The target was a carrier domain-containing protein from Bowmanella, and the sequence used may represent just one domain of it. The binding site was largely helical and was bordered by loops.

Target sequence: MDIQTKLTELLSNVLSRPATDFNADTRLLGEMPDFDSMALMLLLTEVSQSFSLEVQDAGFDSETFYSVATLTDFIKKAKANA

The binder was a 117-residue nanobody (VHH), numbered sequentially here and not by an antibody scheme.

Starting sequence: QVQLVESGGGLVQPGGSLRLSCAASRSIDGGYSMGWYRQAPGKERESVASHNYDGKTRYADSVKGRFTISRDNAKNTVYLQMNSLKPEDTAVYYCTTFNIETFLLSWGQGTQVTVSS

Here is the predicted structure of the unmutated complex.
């Protein structure tokens, strides 16, 4: 399963939204009202576990969570540097 | 960095209650969401309860009606009240925080909860 597809599943679970709400261009932080602090906490935990990453060490910020595509790219870079 | 220290774990009989506490090393007033996760031997860590800074809460289906998360911002402390405990609740319970303004994610060291007849 590719990174974006797995990320979409995690987003669907965390936000209680159908997976069809999410594609590469879907905006997240600042666009979805339910993409709040609690959602981010849950999502970062699931990403760390699902991809076996220390996401805190990889250095994320608000730009990381702009869209599904930017978050996918962050995960790809974090995996390559692990 | 926020340091988190959990306490209140222990050994309890099925049907019993425990209250877990998580003390934060600094103020959790602004922007902080708090959560409790647990990990049983051989299993992945799972979300148990979460508390957004605006008061919204979320619970795993397996604990709804039995567990209650709360926080006391004046004491920088988050609580997990666990009632009607079952053997399947046996795990190490971890406190976590996230601040959307600073993007700071922190974890505690965990406290053991054992529910055994």
């Amino acid at each position: 399963m590719d990174i974006q597809t797995k990320l979409t599943e995690l987003l669907s679970n965390v936000l209680s939204r159908p997976a069809t709400d999410f594609n590469a261009d879907t905006r997240l932080l600042g666009e979805m009202p339910d993409f709040d602090s609690m959602a981010l906490m849950l999502l970062l935990t699931e990403v760390s576990q699902s991809f076996s990453l220390e996401v805190q060490d990889a250095g994320f910020d608000s730009e990381t969570f702009y869209s599904v595509a930017t978050l996918t790219d962050f995960i790809k870079k974090a995996k390559a540097n692990a | 960095q926020v340091q988190l220290v959990e306490s209140g774990g222990g050994l309890v009989q099925p049907g019993g209650s425990l209250r877990l506490s998580c003390a934060a090393s600094r103020s959790i007033d602004g922007g902080y969401s708090m959560g409790w996760y647990r990990q049983a031997p051989g299993k992945e860590r799972e979300s148990v309860a979460s508390h957004n800074y605006d008061g919204k809460t979320r619970y795993a289906d397996s604990v709804k009606g039995r567990f209650t998360i709360s926080r006391d911002n004046a004491k920088n402390t988050v609580y997990l009240q666990m009632n009607s405990l079952k053997p399947e609740d046996t795990a190490v319970y971890y406190c976590t925080t996230f601040n959307i303004e600073t993007f700071l994610l922190s974890w505690g060291q965990g406290t053991q909860v054992t529910v055994s007849s």

The site combined hydrophobic target residues, including M38, L40, M41, L44 and F60, with polar ones such as D36 and S37. All structures and outcomes described here were predicted computationally, and none was measured. Each trial was made from, and compared with, the current lead, initially the starting design.

## Trial 1: Y53W+F98L

Binder Y53, in CDR2, lay against target S37. F98, in CDR3, contacted target S37, L40, M41, L44 and F60, and its backbone hydrogen-bonded to S37. The pair was predicted to impair binding, and the variant could not be placed reliably. Leucine may have underfilled the hydrophobic patch, although the bulkier tryptophan could also have contributed.

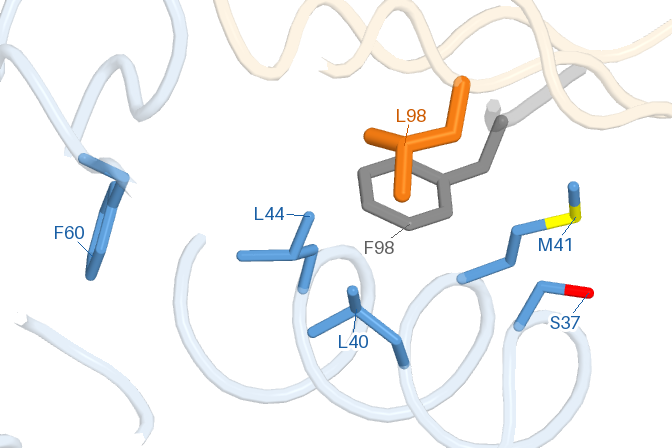
F98L beside target S37, L40, M41, L44 and F60, with the old side chain gray, the new one orange and target residues blue. The close-ups each come from a single predicted structure, whose polar contacts are dashed; a bond that most other predictions lack is treated as absent in the text.

## Trial 2: R58M+T96R

R58, in CDR2, hydrogen-bonded to the backbone of target N13 and touched M38 and L42, while T96, in CDR3, met target M41. Predicted binding was greatly impaired, with no dependable model of the complex. Placing a long, charged arginine against hydrophobic M41 was one plausible cause.

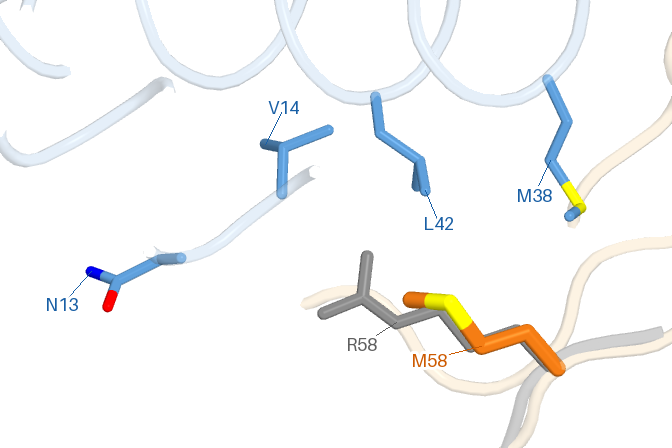
R58M, laid onto the earlier design's pose, with target N13, V14, M38 and L42.

## Trial 3: H51E+F103Y

H51, in CDR2, only grazed target M38, whereas F103, in CDR3, contacted target L29, F60, D61, S62 and F65. Binding was predicted to remain about the same, and the lead was kept. E51 stayed peripheral, and Y103 gave up L29 and F60. The F98 backbone hydrogen bond and the contact between I100 and target D36 also disappeared, so the contacts did not explain the neutral result.

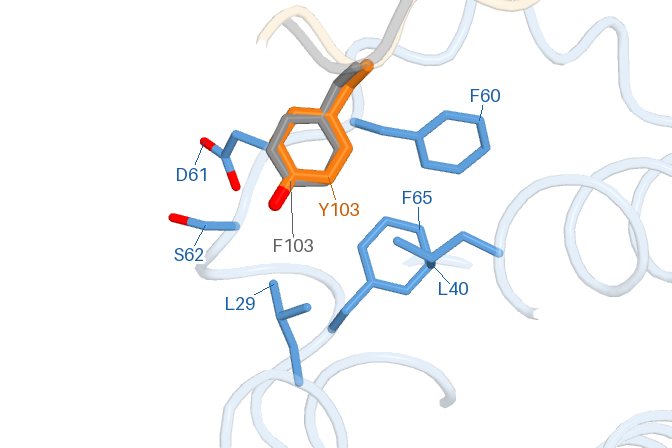
F103Y with target L29, L40, F60, D61, S62 and F65.

## Trial 4: G31R+F98Y

G31, in CDR1, formed a backbone hydrogen bond to target S37, next to the hydrophobic patch covered by F98. These mutations were predicted to impair binding severely, and no trustworthy pose emerged. Tyrosine may have buried a hydroxyl without a partner, or arginine may have crowded a position suited to glycine.

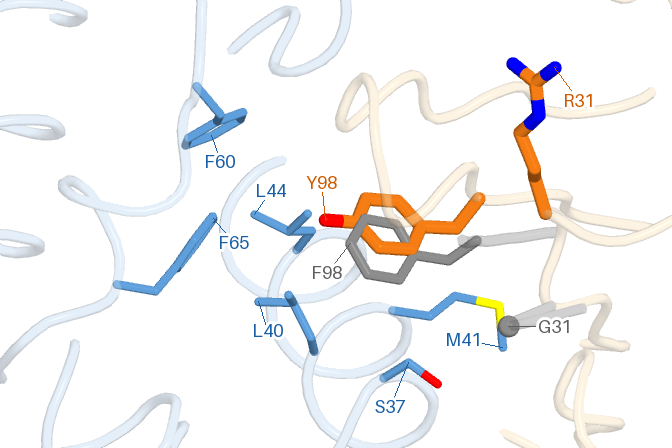
F98Y and G31R with target S37, L40, M41, L44, F60 and F65.

## Trial 5: S33K+R58I

S33, in CDR1, sat against target S37, M38 and M41, hydrogen-bonding to S37 and the M38 backbone. R58 reached target N13, M38 and L42. The model predicted greatly impaired binding and left the nanobody's placement uncertain. Lysine was probably too large for the space around position 33, though the isoleucine's effect could not be separated.

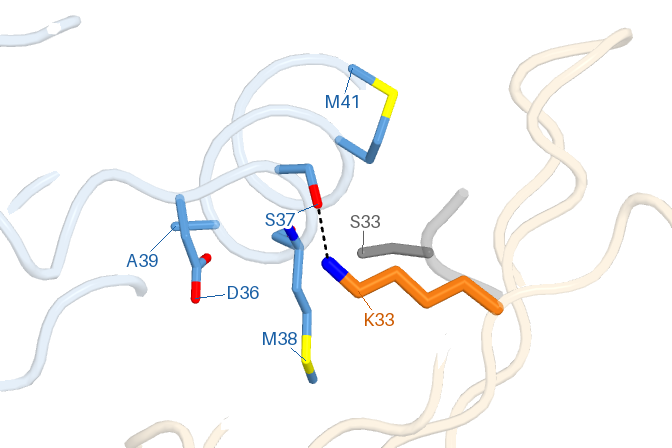
S33K with target D36, S37, M38, A39 and M41.

## Trial 6: S33A+F103M

S33A removed the hydroxyl that bonded to target S37 and M38, and F103M replaced the ring lying between target L29 and the F60–F65 stretch. Together they were predicted to improve binding, and the variant became the current lead.

A33 still touched S37, M38 and M41, while M103 kept F60, D61, S62 and F65 but lost L29. Binder R58 gained contact with target V14, and a backbone hydrogen bond to S37 now came from I100 instead of F98. Alanine may have suited the neighboring methionines, and flexible M103 may have let CDR3 settle, but neither mutation was tested alone.

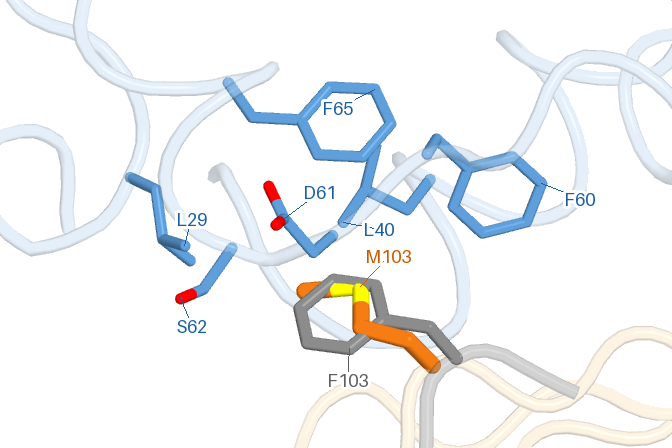
F103M with target L29, L40, F60, D61, S62 and F65.

## Trial 7: N52S+K56R

In CDR2, N52 hydrogen-bonded to target D36 and the M38 backbone, and K56 formed a salt bridge with D36. Both touched M38. Predicted binding hardly changed, so neither mutation was carried forward from this trial. R56 preserved the salt bridge, while S52 kept the M38 contact without the hydrogen bonds. Those bonds may have been dispensable, or arginine may have offset their loss.

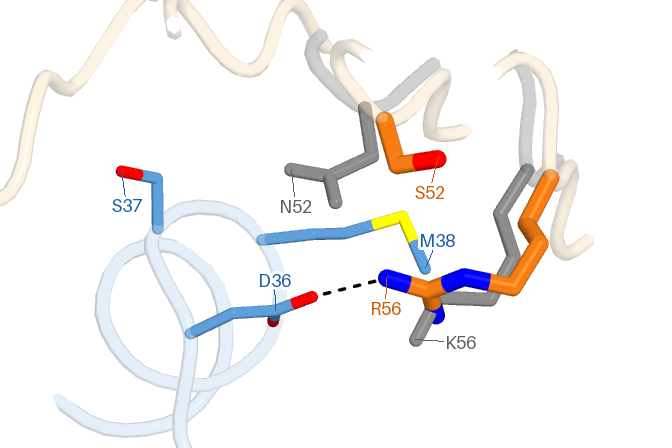
N52S and K56R with target D36, S37 and M38.

## Trial 8: R58F+M103Y

R58 now hydrogen-bonded to the backbones of target N13 and V14 and touched V14 and L42. M103 rested on target F60, D61, S62 and F65. The two aromatic replacements were predicted to impair binding. F58 met M38 and L42 without hydrogen bonding, and Y103 added L29. Elsewhere, binder Y37 lost target T45 and F98 lost F60, while contacts formed with target Q49 and Q56. The rings may have shifted the nanobody into a poorer fit.

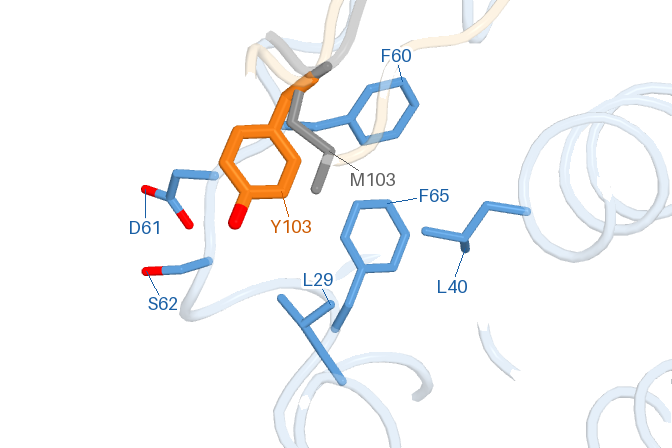
M103Y with target L29, L40, F60, D61, S62 and F65.

## Trial 9: N52D+F98Y

N52 was a hydrogen-bond partner of target D36, and F98 covered target L40, M41, L44 and F60. A large impairment of binding was predicted, without a credible bound arrangement. D52 would probably have been repelled by D36. F98Y had also accompanied a severe loss in trial 4, which cast suspicion on its hydroxyl without isolating it.

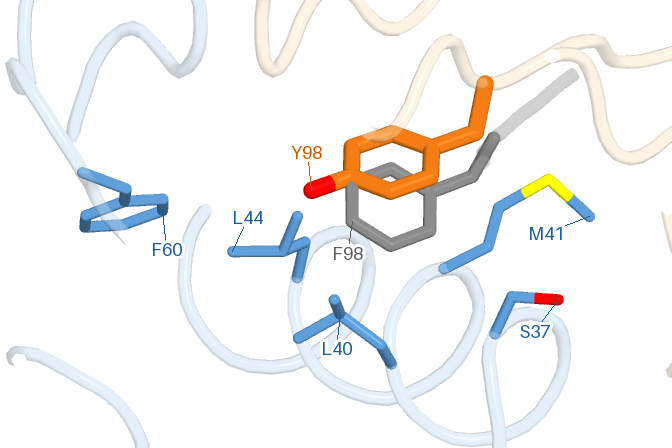
F98Y with target S37, L40, M41, L44 and F60.

## Trial 10: K56R+T96M

K56 paired with target D36 and touched M38, while T96 lay against target M41. This combination was predicted to improve binding and became the current lead, retaining S33A+F103M. R56 and M96 kept the same partners, and binder L105 gained contact with target F60. Methionine plausibly offered M41 a better nonpolar surface than threonine had. K56R had brought no net gain in trial 7, but N52S accompanied it there, so the credit remained shared.

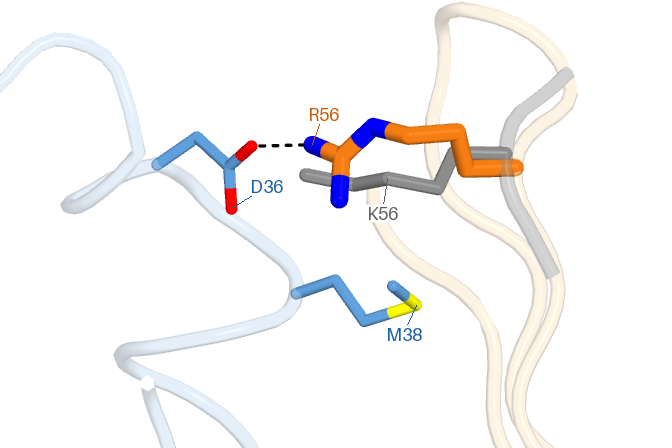
K56R with target D36 and M38.

## Trial 11: R56Y+I100N

R56 held the salt bridge to target D36. I100, in CDR3, contacted target L29, F35, D36, S37 and L40, with a backbone hydrogen bond to S37. Replacing both was predicted to impair binding sharply. Y56 merely brushed M38, N100 touched only S37, and binder N52 lost its bond to the M38 backbone. Losing a charge pair and a hydrophobic anchor together probably accounted for the decline.

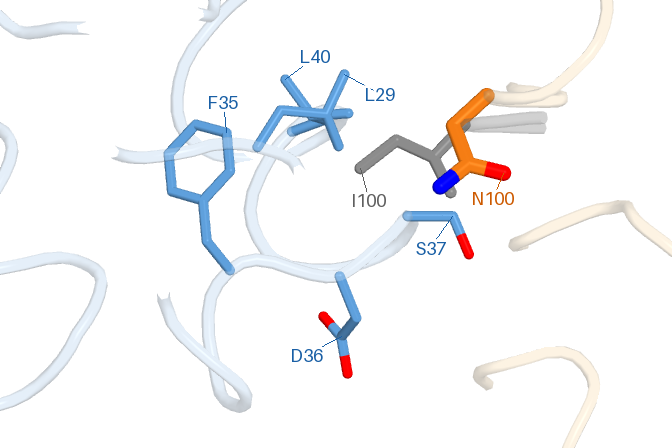
I100N with target L29, F35, D36, S37 and L40.

## Trial 12: M34V+Y53D

M34, in CDR1, had only marginal contact with target M41, and Y53 rested against target D36 and S37. The prediction showed essentially unchanged binding, and the lead stood. V34 remained marginal, while D53 made no consistent contact with the target. The ring at position 53 therefore seemed to contribute little.

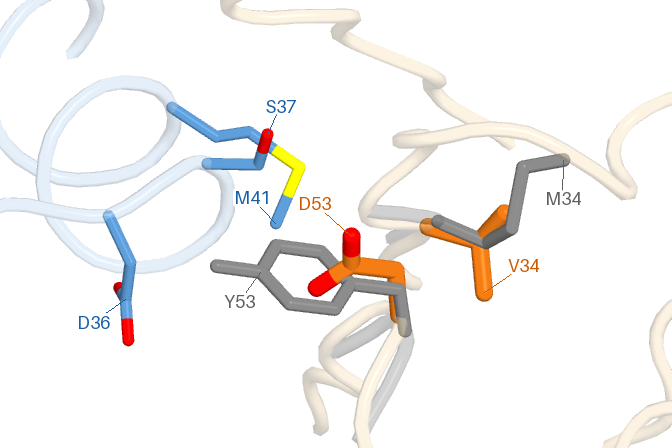
Y53D and M34V with target D36, S37 and M41.

## Trial 13: M34V+R58K

M34 lay at the fringe of target M41, while R58 bonded to the target N13 and V14 backbones and touched L42. Binding was predicted to be comparable, and the mutations were not retained. V34 again grazed M41, and K58 only skimmed N13, V14 and L42. Arginine's hydrogen bonds thus appeared nonessential, at least when a long, positive side chain remained.

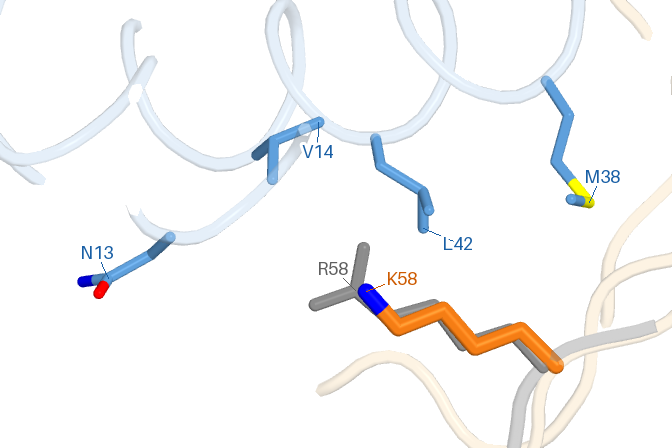
R58K with target N13, V14, M38 and L42.

## Trial 14: M96K+M103V

M96 contacted target M41, and M103 spanned target L40, F60, D61, S62 and F65. The variant's predicted binding was severely impaired. K96 kept M41 and hydrogen-bonded to T45, but the shorter V103 lost L40 and F65. Binder R58 and W107 also lost their packing against target V14 and T45, respectively. The new hydrogen bond apparently could not repay the reduced hydrophobic coverage or a charge beside M41.

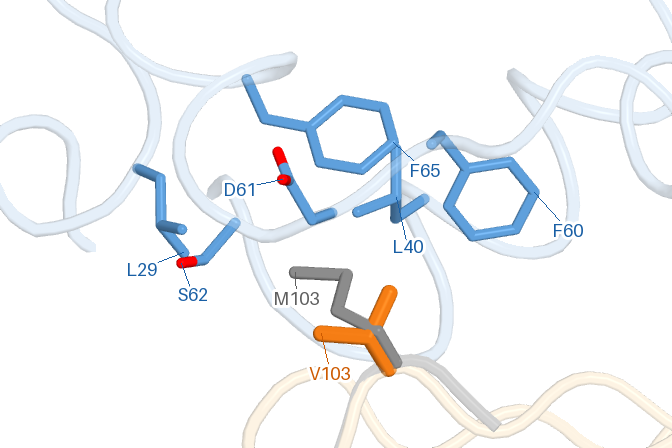
M103V with target L29, L40, F60, D61, S62 and F65.

## Trial 15: R56Y+L105S

R56 paired with target D36, and L105, in CDR3, lay against target L44, Q56 and F60. These changes were predicted to impair binding greatly. Y56 touched M38 but could form no salt bridge, and S105 hydrogen-bonded to Q56 while losing L44 and F60. As in trial 11, the loss of both a charge pair and nonpolar contact was the likely cause.

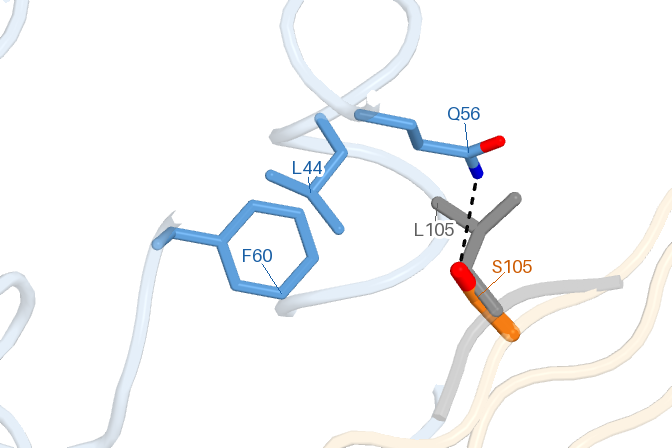
L105S with target L44, Q56 and F60.

## Trial 16: F98L+M103K

F98 and M103 covered adjoining parts of the target, sharing L40 and F60. The calculation predicted a major impairment of binding and found no convincing pose. Shrinking one side chain and charging the other probably disrupted this hydrophobic region, even though acidic target D61 lay near position 103.

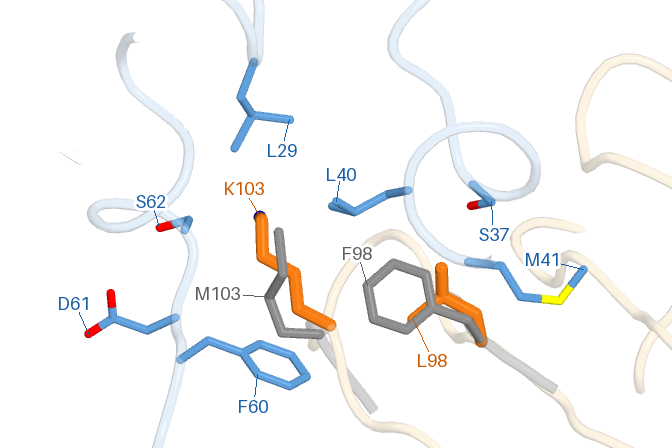
F98L and M103K, laid onto the earlier design's pose, with target L29, S37, L40, M41, F60, D61 and S62.

## Trial 17: Y53V+L105H

Y53 touched target D36 and S37, and L105 touched target L44, Q56 and F60. Here predicted binding was strongly impaired. V53 had no lasting target contact, H105 lost L44, and binder W107 lost target T45. Because losing the position 53 contacts had been tolerated in trial 12, the more polar histidine was the likelier cause, though this was not tested directly.

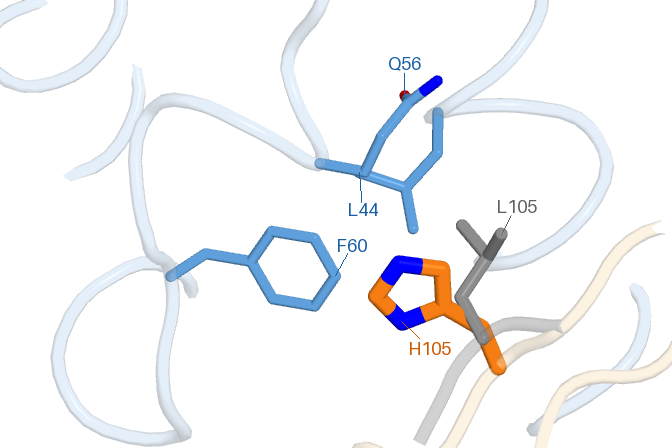
L105H with target L44, Q56 and F60.

## The final design

The best design was that of trial 10, carrying S33A+K56R+T96M+F103M. It was predicted to improve binding greatly over the starting design, although its modelled interface was only moderately confident.

Final sequence: QVQLVESGGGLVQPGGSLRLSCAASRSIDGGYAMGWYRQAPGKERESVASHNYDGRTRYADSVKGRFTISRDNAKNTVYLQMNSLKPEDTAVYYCMTFNIETMLLSWGQGTQVTVSS

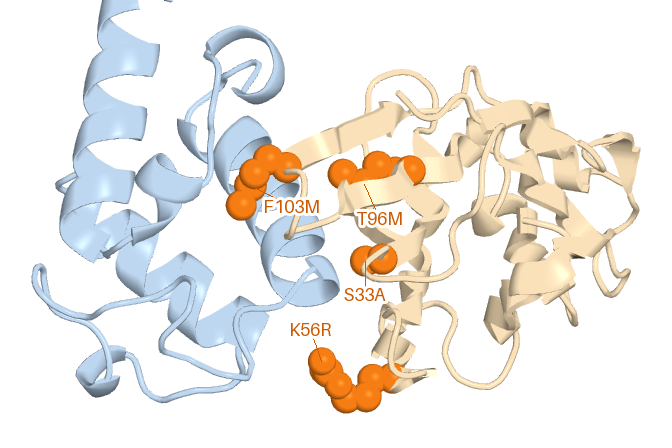
The whole final complex, with the target pale blue, the binder pale orange and side chains that differ from the start shown as orange spheres.

## What the target wanted from a binder

The predictions favored a hydrophobic CDR3. Binder M96 met target M41, F98 covered L40, M41, L44 and F60, I100 reached L29 and F35, M103 extended to F65, and L105 lay against L44 and F60. Around this core, they favored a small residue at binder position 33, a positive one at 56 facing target D36, and arginine or lysine at 58. Framework residues Y37, R45 and W107 added contacts with target T45 and Q49, while binder positions 34, 51 and 53 appeared to matter less.

The predictions disfavored variants that replaced F98, put a charge at 33, 96 or 103, made 100 or 105 polar, shortened 103 to valine, removed the positive charge at 56 or 58, or made 52 acidic. Because mutations always came in pairs, these preferences remained inferences. Overall, close nonpolar coverage of the target appeared to count for more than extra hydrogen bonds.